# Designing a minibinder against a Planctomycetota phosphohistidine phosphatase

The target is a phosphohistidine phosphatase from Planctomycetota.

Target sequence: MPQHSIELLLLRHAKSSWADEGMADHDRPLNARGIAAASRMGRLCRELDRVPDRILTSDACRTRETVAGLTETSGFEGSTTTTRMLYLASPESILETVRELGGDARRLLVVAHNPGMEGLMSRLASTPIHCPTATLSIFRITEAGTMTWSDWSGEDATHLGTWRPRELPPPAAD

Starting minibinder: MSISDIYSRDLIFQKRYAEREIAELIRIRDSKGYIKNKKFNEALRAMDRYIDDLDEILEKNEDYD

This is the structural model for those sequences.
Amino acid sequence: MPQHSIELLLLRHAKSSWADEGMADHDRPLNARGIAAASRMGRLCRELDRVPDRILTSDACRTRETVAGLTETSGFEGSTTTTRMLYLASPESILETVRELGGDARRLLVVAHNPGMEGLMSRLASTPIHCPTATLSIFRITEAGTMTWSDWSGEDATHLGTWRPRELPPPAAD
Amino acid sequence: MSISDIYSRDLIFQKRYAEREIAELIRIRDSKGYIKNKKFNEALRAMDRYIDDLDEILEKNEDYD
């Protein structure tokens, strides 16, 4: 990676199940399509040579399961922090969490929920981004003087791309 | 404009409206710290369910973006 360059990866959790009407929202797991999508997005990170070195995730079941599927297929070897700060978080709360918990990660993945995730992706890209489940957006932080995430104002990001599982080809054979 | 197009535009409008309402609820939560009110959390869940249902309908009616 270029010296002084850090990257932010934003991911909305994969599709969750509504099968159990009595289940608390925090506890809802991924459905089968969501499990497959989480796995596919992990392989995408490897295909793009954009495997994160730190993950911040909401403590909801669906975000944790998205992380599990992604880490299984991406080759991720970094740290994962689970926090209630990201549960149904606003764009501002996601940024605050990034500044508080991102540390010195060179490539930080955040897994959280809409509408905050869609709002933050669109804000950083300076254009509306449609963010269905398992949508991944990648940004390079170009702000002068940003050495760690605690230094980042939330401005001056370069949008590198947005990917959605239904738009991806099948993964290449290993 | 077809009837299918009008239907889809109405659903997109409803989704955007719900997203604004959720954002306002989240803003209130954040401005007051952590809200542990059961009814407040139930309201957030219902709104998230509504958005998820609308996304499913829109996905079914159009190619996934």
């Amino acid at each position: 990676m270029p010296q002084h360059s850090i990257e932010l990866l934003l991911l909305r959790h994969a599709k969750s199940s509504w099968a159990d009407e009595g289940m608390a929202d925090h506890d809802r797991p991924l459905n089968a399509r969501g499990i497959a999508a989480a796995s596919r997005m992990g392989r995408l990170c490897r295909e793009l040579d954009r495997v994160p070195d730190r993950i911040l995730t909401s403590d909801a079941c669906r975000t944790r399961e998205t992380v599990a599927g992604l880490t299984e297929t991406s080759g991720f070897e970094g740290s994962t922090t689970t926090t209630r700060m990201l549960y149904l978080a606003s764009p501002e709360s996601i940024l605050e969490t990034v500044r508080e918990l991102g540390g010195d990660a060179r490539r930080l993945l955040v897994v959280a929920h809409n509408p905050g995730m869609e709002g933050l992706m669109s804000r950083l890209a300076s254009t509306p981004i449609h963010c269905p489940t398992a949508t991944l957006s990648i940004f390079r932080i170009t702000e002068a003087g940003t050495m760690t995430w605690s230094d980042w104002s939330g401005e001056d990001a370069t949008h590198l791309g947005t990917w959605r599982p239904r738009e991806l080809p099948p993964p290449a054979a290993d | 404009m077809s009837i299918s197009d009008i239907y889809s535009r109405d659903l997109i409008f409803q989704k955007r409206y719900a997203e604004r309402e959720i954002a306002e609820l989240i803003r209130i939560r954040d401005s007051k710290g952590y809200i542990k009110n059961k009814k407040f959390n139930e309201a957030l869940r219902a709104m998230d369910r509504y958005i998820d249902d609308l996304d499913e309908i829109l996905e079914k009616n159009e190619d996934y973006d």

All structures and binding effects described here are computed predictions, not measurements.

## Trial 1: R45E

R45E is predicted to make no difference to binding. The edit reverses a charge in the binder's second helix, but the binder finds no reliable position on the target with either arginine or glutamate, so there are no dependable contacts to compare. The starting design is retained.

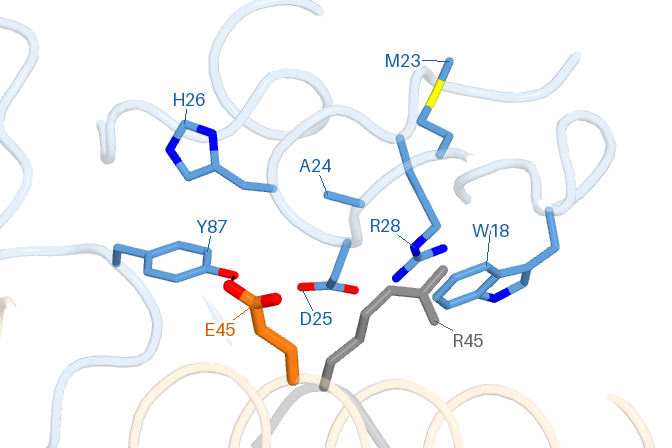
R45E near the target's Trp18, Asp25 and Arg28, with the old side chain in gray, the new one in orange and target residues in blue. Each close-up shows one of several predicted models, with close polar atoms joined by dashes; the discussion ignores those that don't recur across predictions.

## Trial 2: R49Q

Predicted binding after R49Q is worse than that of the best design so far. Glutamine keeps a polar side chain in the second helix while giving up the positive charge. Neither version docks convincingly, which leaves the decline unexplained, and the edit is dropped.

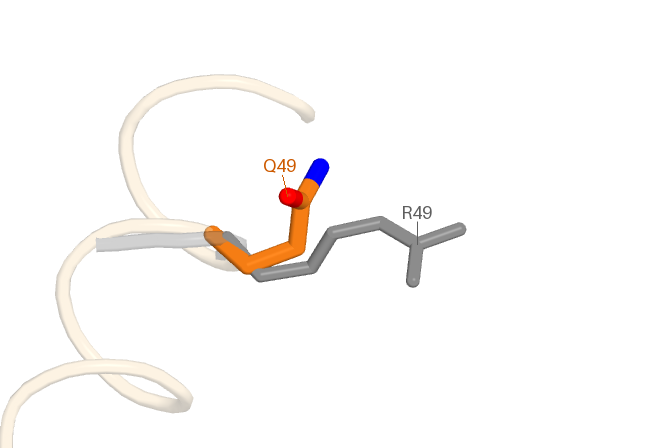
R49Q, with the old binder superimposed on the new pose and no target residue near enough to draw.

## Trial 3: Y64L

The computed effect of Y64L on binding is neutral. An aliphatic side chain replaces an aromatic one at the end of the second helix, and the binder's placement remains uncertain. Tyr64 stays in the binder.

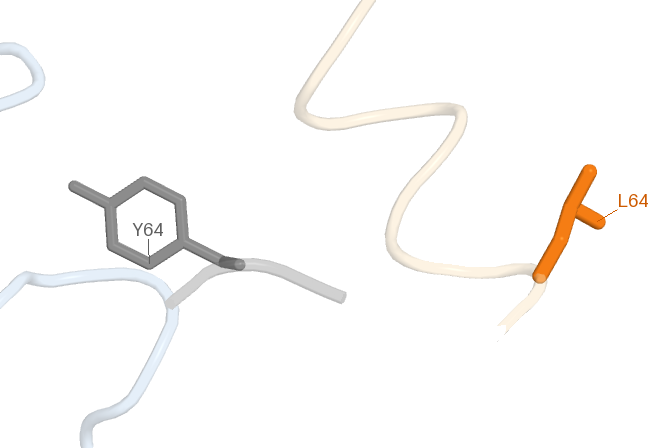
Y64L, with the old binder overlaid on the new pose and no target residue in range.

## Trial 4: Y64N

Y64N is expected to leave binding unchanged. Small, polar asparagine does no more than leucine to settle the binder on the target, suggesting that this position is not what limits the starting design. The edit is not kept.

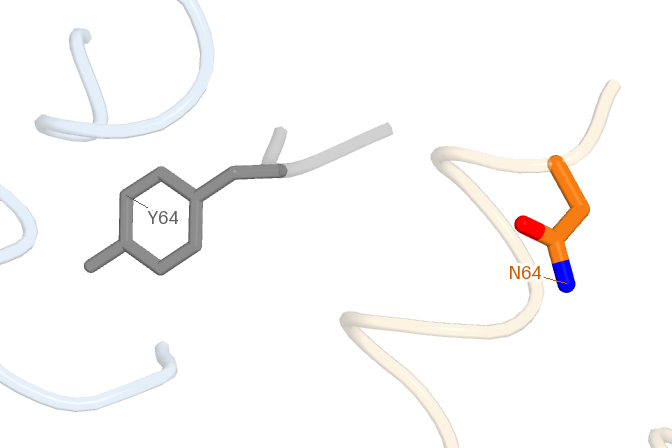
Y64N, with the old binder aligned to the new pose and no target residue close enough to show.

## Trial 5: K15R and Y64M

After K15R and Y64M, the binder is expected to bind less well than the best design so far. The first edit preserves a positive charge in the first helix, and the second places a flexible nonpolar chain in the second. With docking still unresolved and the edits made together, neither can be singled out. Both are discarded.

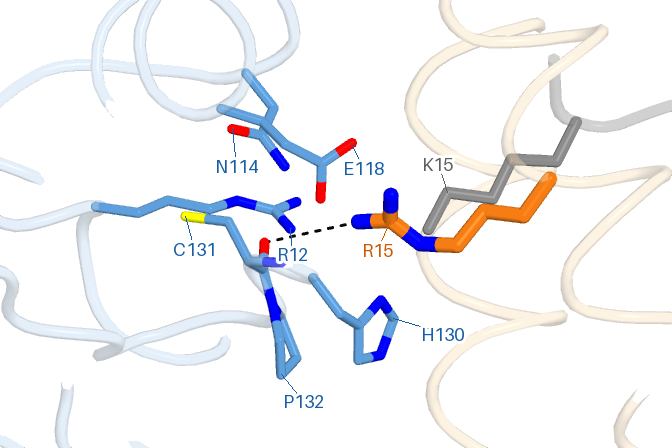
K15R beside target residues including Arg12, Glu118 and His130.

## Trial 6: K15G

The predicted effect of K15G is negative. Glycine removes the side chain of the binder's Lys15 and tends to destabilize helices, although that could not explain a cost from arginine in the previous trial. No reliable contacts clarify the result, and the starting design stands.

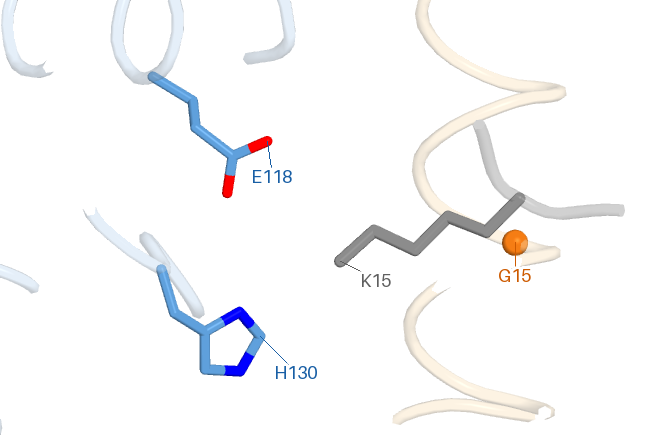
K15G with the target's Glu118 and His130.

## Trial 7: I22M

I22M is predicted to improve binding by a wide margin. The previously unsettled binder now adopts a well-defined position, with its Met22, in the first helix, resting against Pro115 in a target helix. Methionine's nonpolar side chain suits the proline ring, and it is longer and more flexible than β-branched isoleucine, so it may reach that surface more easily. This becomes the best design so far.

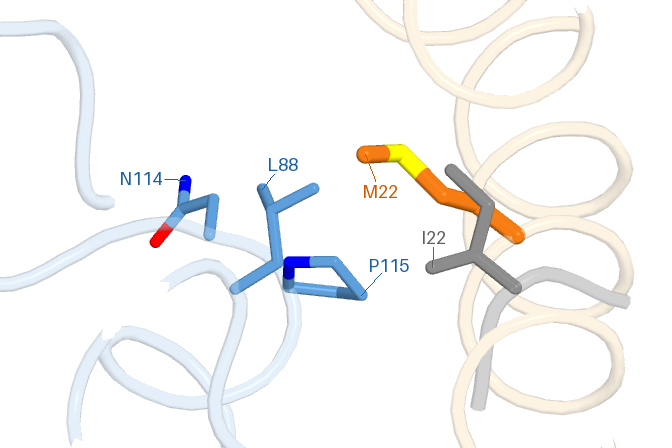
I22M with the target's Leu88, Asn114 and Pro115.

## Trial 8: M22S

Modelled binding after M22S falls below that of the best design so far. Serine only grazes the target's Pro115. The binder's Ala23 now meets that proline, and its Asp30 and Asp52 gain polar contacts with the target's Ser90 and Arg12. However, the binder's Arg29, Ile35 and Leu44 lose their hold on the target's Tyr87 backbone, Arg84 and Leu88, respectively. A short polar side chain seems unable to keep this region seated, and methionine is retained.

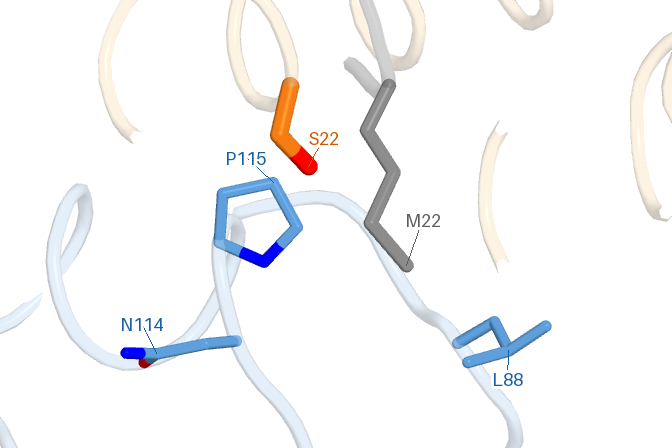
M22S alongside the target's Leu88, Asn114 and Pro115.

## Trial 9: D63Q

D63Q has a neutral effect on predicted binding. Near the end of the second helix, the binder's Asp63 forms a salt bridge with the target's Arg166, whereas glutamine finds no lasting partner. A new bridge appears between the binder's Asp48 and the target's Arg62. Either it compensates or the original bridge contributes little. The edit is not adopted.

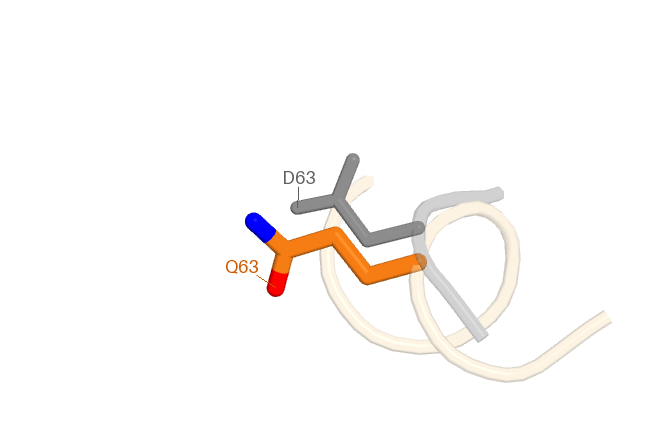
D63Q, with the old binder superimposed on the new pose and no target residue within drawing distance.

## Trial 10: L44F and E56K

L44F and E56K together are predicted to impair binding severely. Before these second-helix edits, the binder's Leu44 lies against the target's Leu88, and its Glu56 pairs with the target's Lys15 and Arg33. Afterwards, no reliable complex is predicted. Phenylalanine may crowd the leucine contact, and lysine may be repelled by the two basic residues, but their shares cannot be separated. Neither is kept.

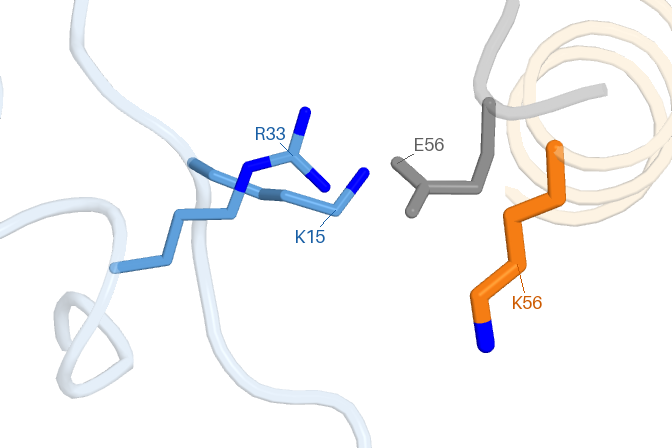
E56K with the target's Lys15 and Arg33.

## Trial 11: M22K

Predicted binding after M22K is far worse than that of the best design so far. Contact between this position and the target's Pro115 disappears, and the binder docks differently. Lysine has the reach of methionine but ends in a charge that is costly to bury. Read alongside isoleucine and serine, this suggests a need for both length and nonpolar character. The binder keeps Met22.

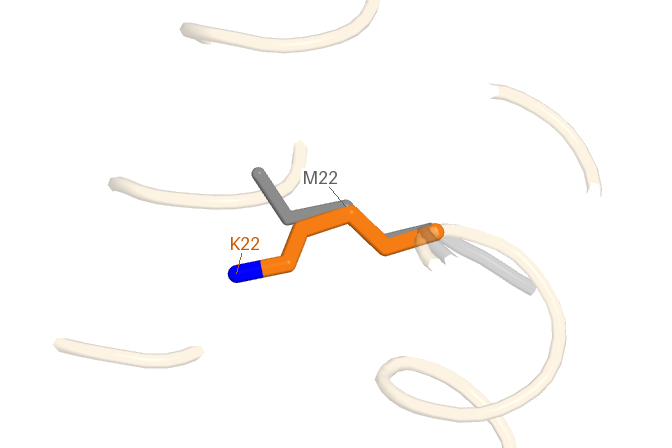
M22K, with the old binder overlaid on the new pose and no target residue near enough to appear.

## Trial 12: I26L

The computed effect of I26L is strongly negative. The binder's Ile26, one helical turn from its Met22, also leans on the target's Pro115, and with leucine the binder no longer has a dependable placement. The two side chains are isomers that differ in where they branch, so shape appears to matter here beyond hydrophobicity. Isoleucine stays.

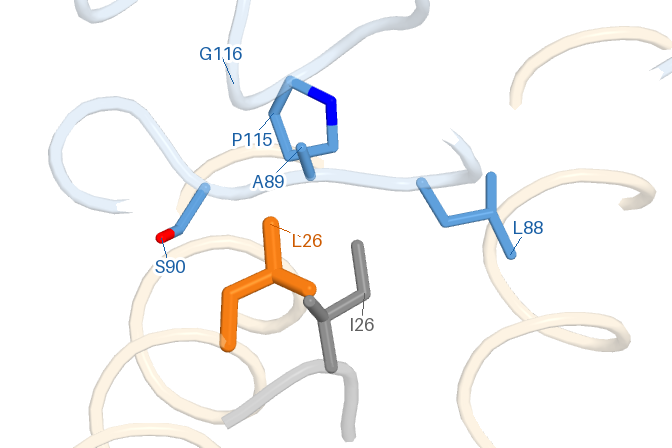
I26L among target residues including Leu88, Ser90 and Pro115.

## Trial 13: R49I

R49I is expected to weaken binding greatly. The binder's Arg49 lies against Trp18 in a target loop and forms a salt bridge with the target's Glu21. With isoleucine, the docking becomes uncertain. A long basic side chain may suit this aromatic and acidic surface better than a short, branched, uncharged one, a reading that also accommodates the earlier decline with glutamine. The edit is rejected.

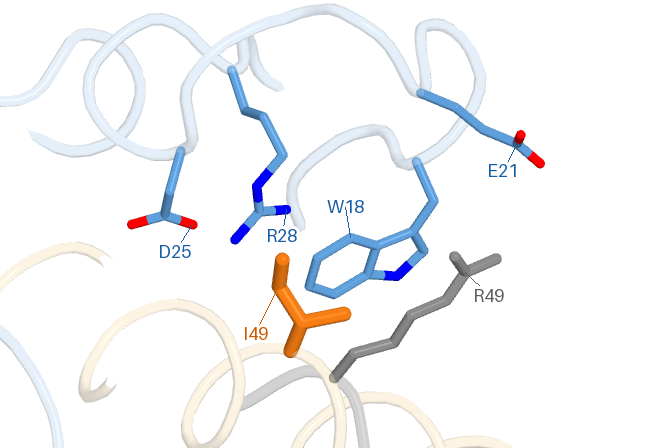
R49I with the target's Trp18, Glu21, Asp25 and Arg28.

## Trial 14: R45K

Binding after R45K is predicted to be better than that of the best design so far. Like arginine, the binder's Lys45 contacts the target's Trp18 and Asp25 and hydrogen-bonds to the backbone of its Met23, while a second backbone bond moves from the target's Asp20 to Glu21. The close approach to the target's like-charged Arg28 disappears, and the binder's Asp48 leaves the tryptophan.

Lysine's smaller head group plausibly serves the loop's backbone carbonyls with less repulsion. Charge reversal here was neutral, but only in a binder that had yet to dock reliably. R45K joins I22M in the best design so far.

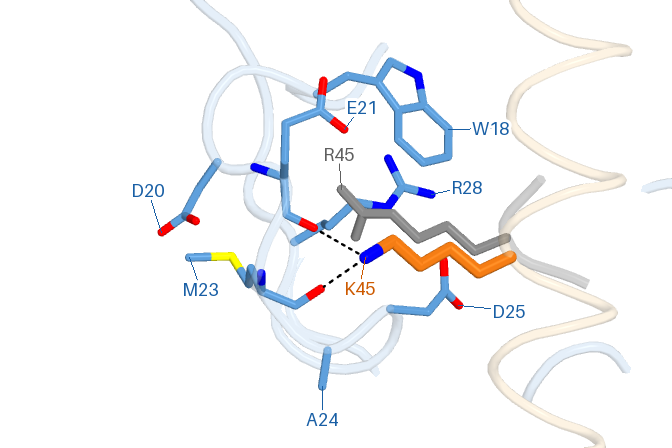
R45K among target residues including Trp18, Glu21, Met23, Asp25 and Arg28.

## Trial 15: R27Y

The modelled effect of R27Y on binding is negative. Neither arginine nor tyrosine at this first-helix position touches the target consistently, yet the binder shifts to a different arrangement. Direct contacts do not account for the result, and the edit is set aside.

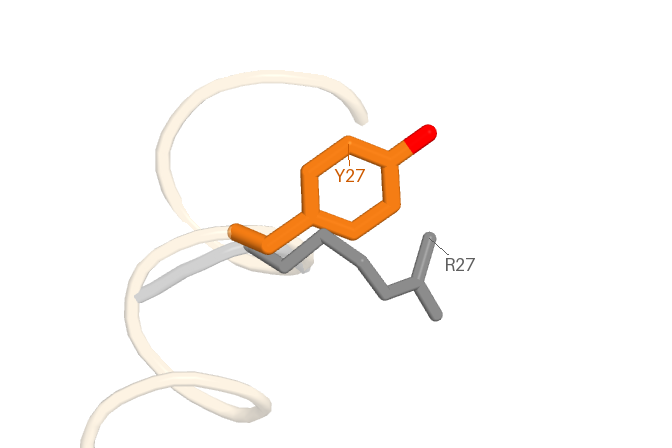
R27Y, with the old binder aligned to the new pose and no target residue close enough to draw.

## Trial 16: D48H and E56Q

D48H with E56Q is predicted to impair binding. The binder's Asp48 bridges to the target's Arg28 and Arg62 while sitting near the target's like-charged Asp25, and histidine exchanges all this for contact with Trp18. Glutamine gives up the bridges from the binder's Glu56 to the target's Lys15 and Arg33. The binder's Asp52 and Asp55 also lose their pairings with the target's Lys15 and Arg12. Stripping so many charge pairs from the second helix may be costly, though neither edit is isolated. Both are dropped.

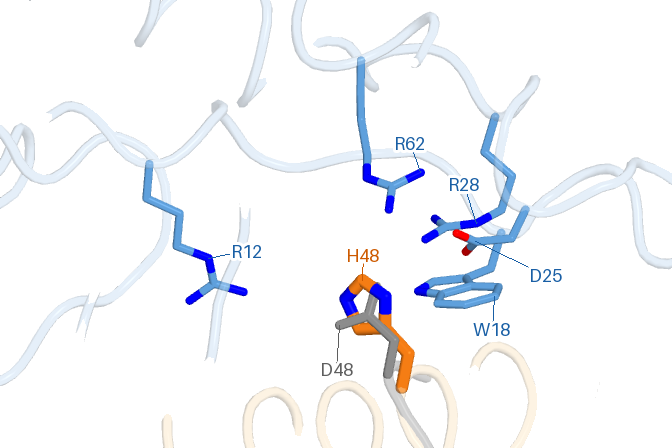
D48H with the target's Arg12, Trp18, Asp25, Arg28 and Arg62.

## Trial 17: E19F

After E19F, expected binding is much poorer than that of the best design so far. The binder's Glu19, in the first helix, sits close to the target's Glu118. Phenylalanine removes this like-charge pairing and contacts the target's Asn114 and Pro115, while the binder's Asp48 regains the target's Trp18. However, the binder's Asp55 and Glu62 lose salt bridges to the target's Arg12 and Arg166. The bulky ring may disturb the wider fit despite its attractive local contacts. Glutamate is retained.

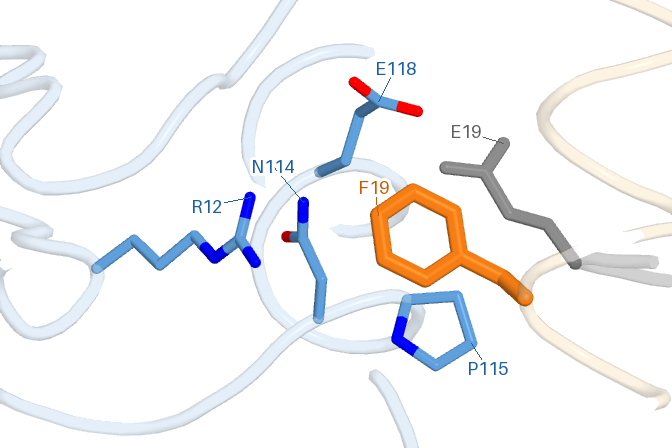
E19F with the target's Arg12, Asn114, Pro115 and Glu118.

## Trial 18: D30E and E62Y

The joint effect of D30E and E62Y on predicted binding is negative. The binder's Asp30, in the first helix, only brushes the target's Ser90 and Ser93. Glutamate instead meets the target's Ala24 and Asp25, hydrogen-bonding to the latter's backbone, because the binder now docks differently. In the second helix, tyrosine forfeits the bridge from the binder's Glu62 to the target's Arg166. Either edit could drive the rearrangement, and neither is carried forward.

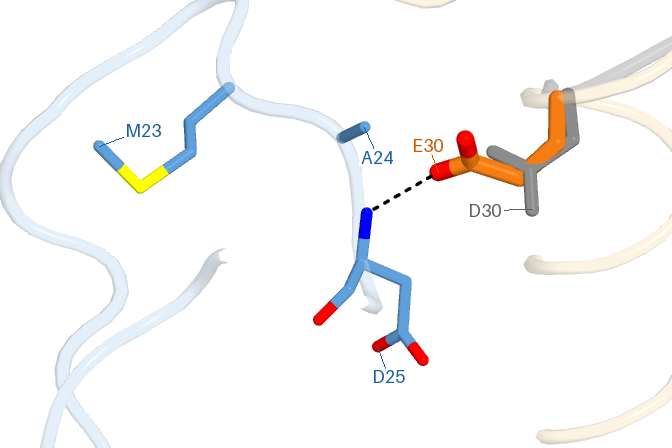
D30E with the target's Met23, Ala24 and Asp25, the old binder being superimposed on the new pose.

## Trial 19: D48T and R49K

D48T with R49K is predicted to improve binding. The binder's Thr48 sits against the target's Trp18, giving up aspartate's bridges to the target's Arg28 and Arg62 but also its proximity to the acidic Asp25. The binder's Lys49 keeps contact with the tryptophan without arginine's bridge to the target's Glu21. The binder's Asp52, Asp55 and Glu56 also lose bridges to the target's Lys15, Arg12 and Arg33, respectively.

A closer fit around the tryptophan may outweigh these losses. Several of them also occurred in trial 16, so lost salt bridges alone cannot explain that decline. Both edits are kept, and neither can take the credit alone.

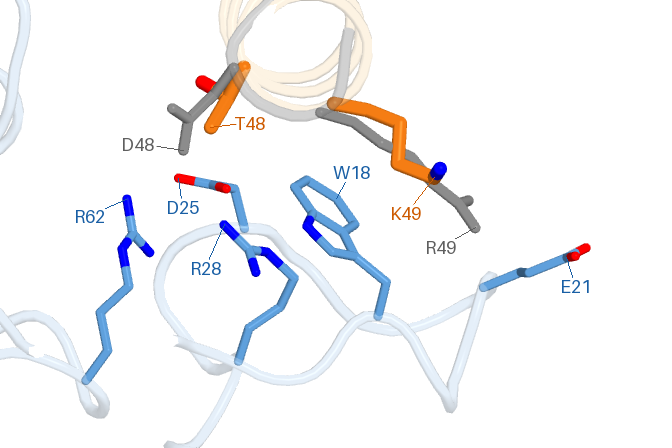
D48T and R49K with the target's Trp18, Glu21, Asp25, Arg28 and Arg62.

## The best design and what the predictions favor

The best design overall carries I22M, R45K, D48T and R49K. It has a confidently modelled interface and is predicted to bind far better than the starting design.

Final sequence: MSISDIYSRDLIFQKRYAEREMAELIRIRDSKGYIKNKKFNEALKAMTKYIDDLDEILEKNEDYD

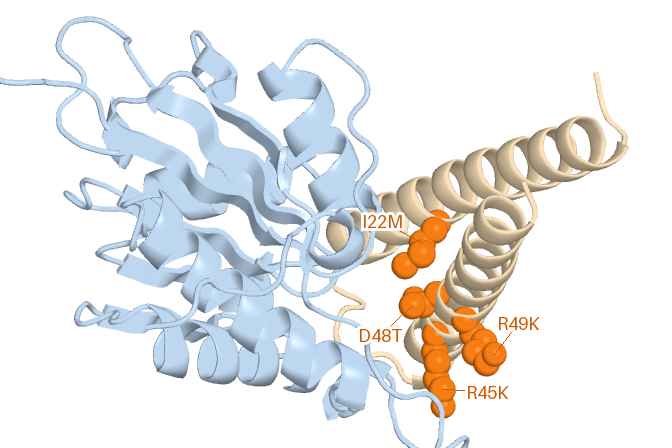
The final complex, with the target in pale blue, the binder in pale orange and side chains that differ from the start as orange spheres.

The predictions favor a binder that holds two parts of the target. The first is the nonpolar patch formed by the target's Leu88 and Pro115. The binder's Met22 and Ile26 cover both residues, and its Leu44 adds to the leucine contact. Nearby, the binder's Arg29 hydrogen-bonds to the backbone of the target's Tyr87 and Leu88, and its Ile35, in a loop, rests on the target's Arg84. Binder position 22 does best with a long, flexible, nonpolar side chain, and position 26 with isoleucine.

The second is the target's Trp18 loop. The binder's Lys45, Thr48, Lys49 and Asp52 surround the tryptophan, with Asp52 hydrogen-bonding to it and Lys45 to the loop's backbone. Lysine is favored at position 45, as is a small neutral residue at 48 combined with a long basic one at 49.

Salt bridges appear more negotiable. The binder's Glu56 still pairs with the target's Lys15, and both trials that replace it fare worse, though each includes another edit. The bridge from the binder's Asp63 to the target's Arg166 can be lost without predicted cost.

The predictions argue against a small polar or charged residue at binder position 22, leucine at 26, isoleucine at 49, and phenylalanine at 19, even though it relieves a like-charge pairing. Across these trials, a well-shaped fit at the two patches appears to matter more than the number of charge pairs.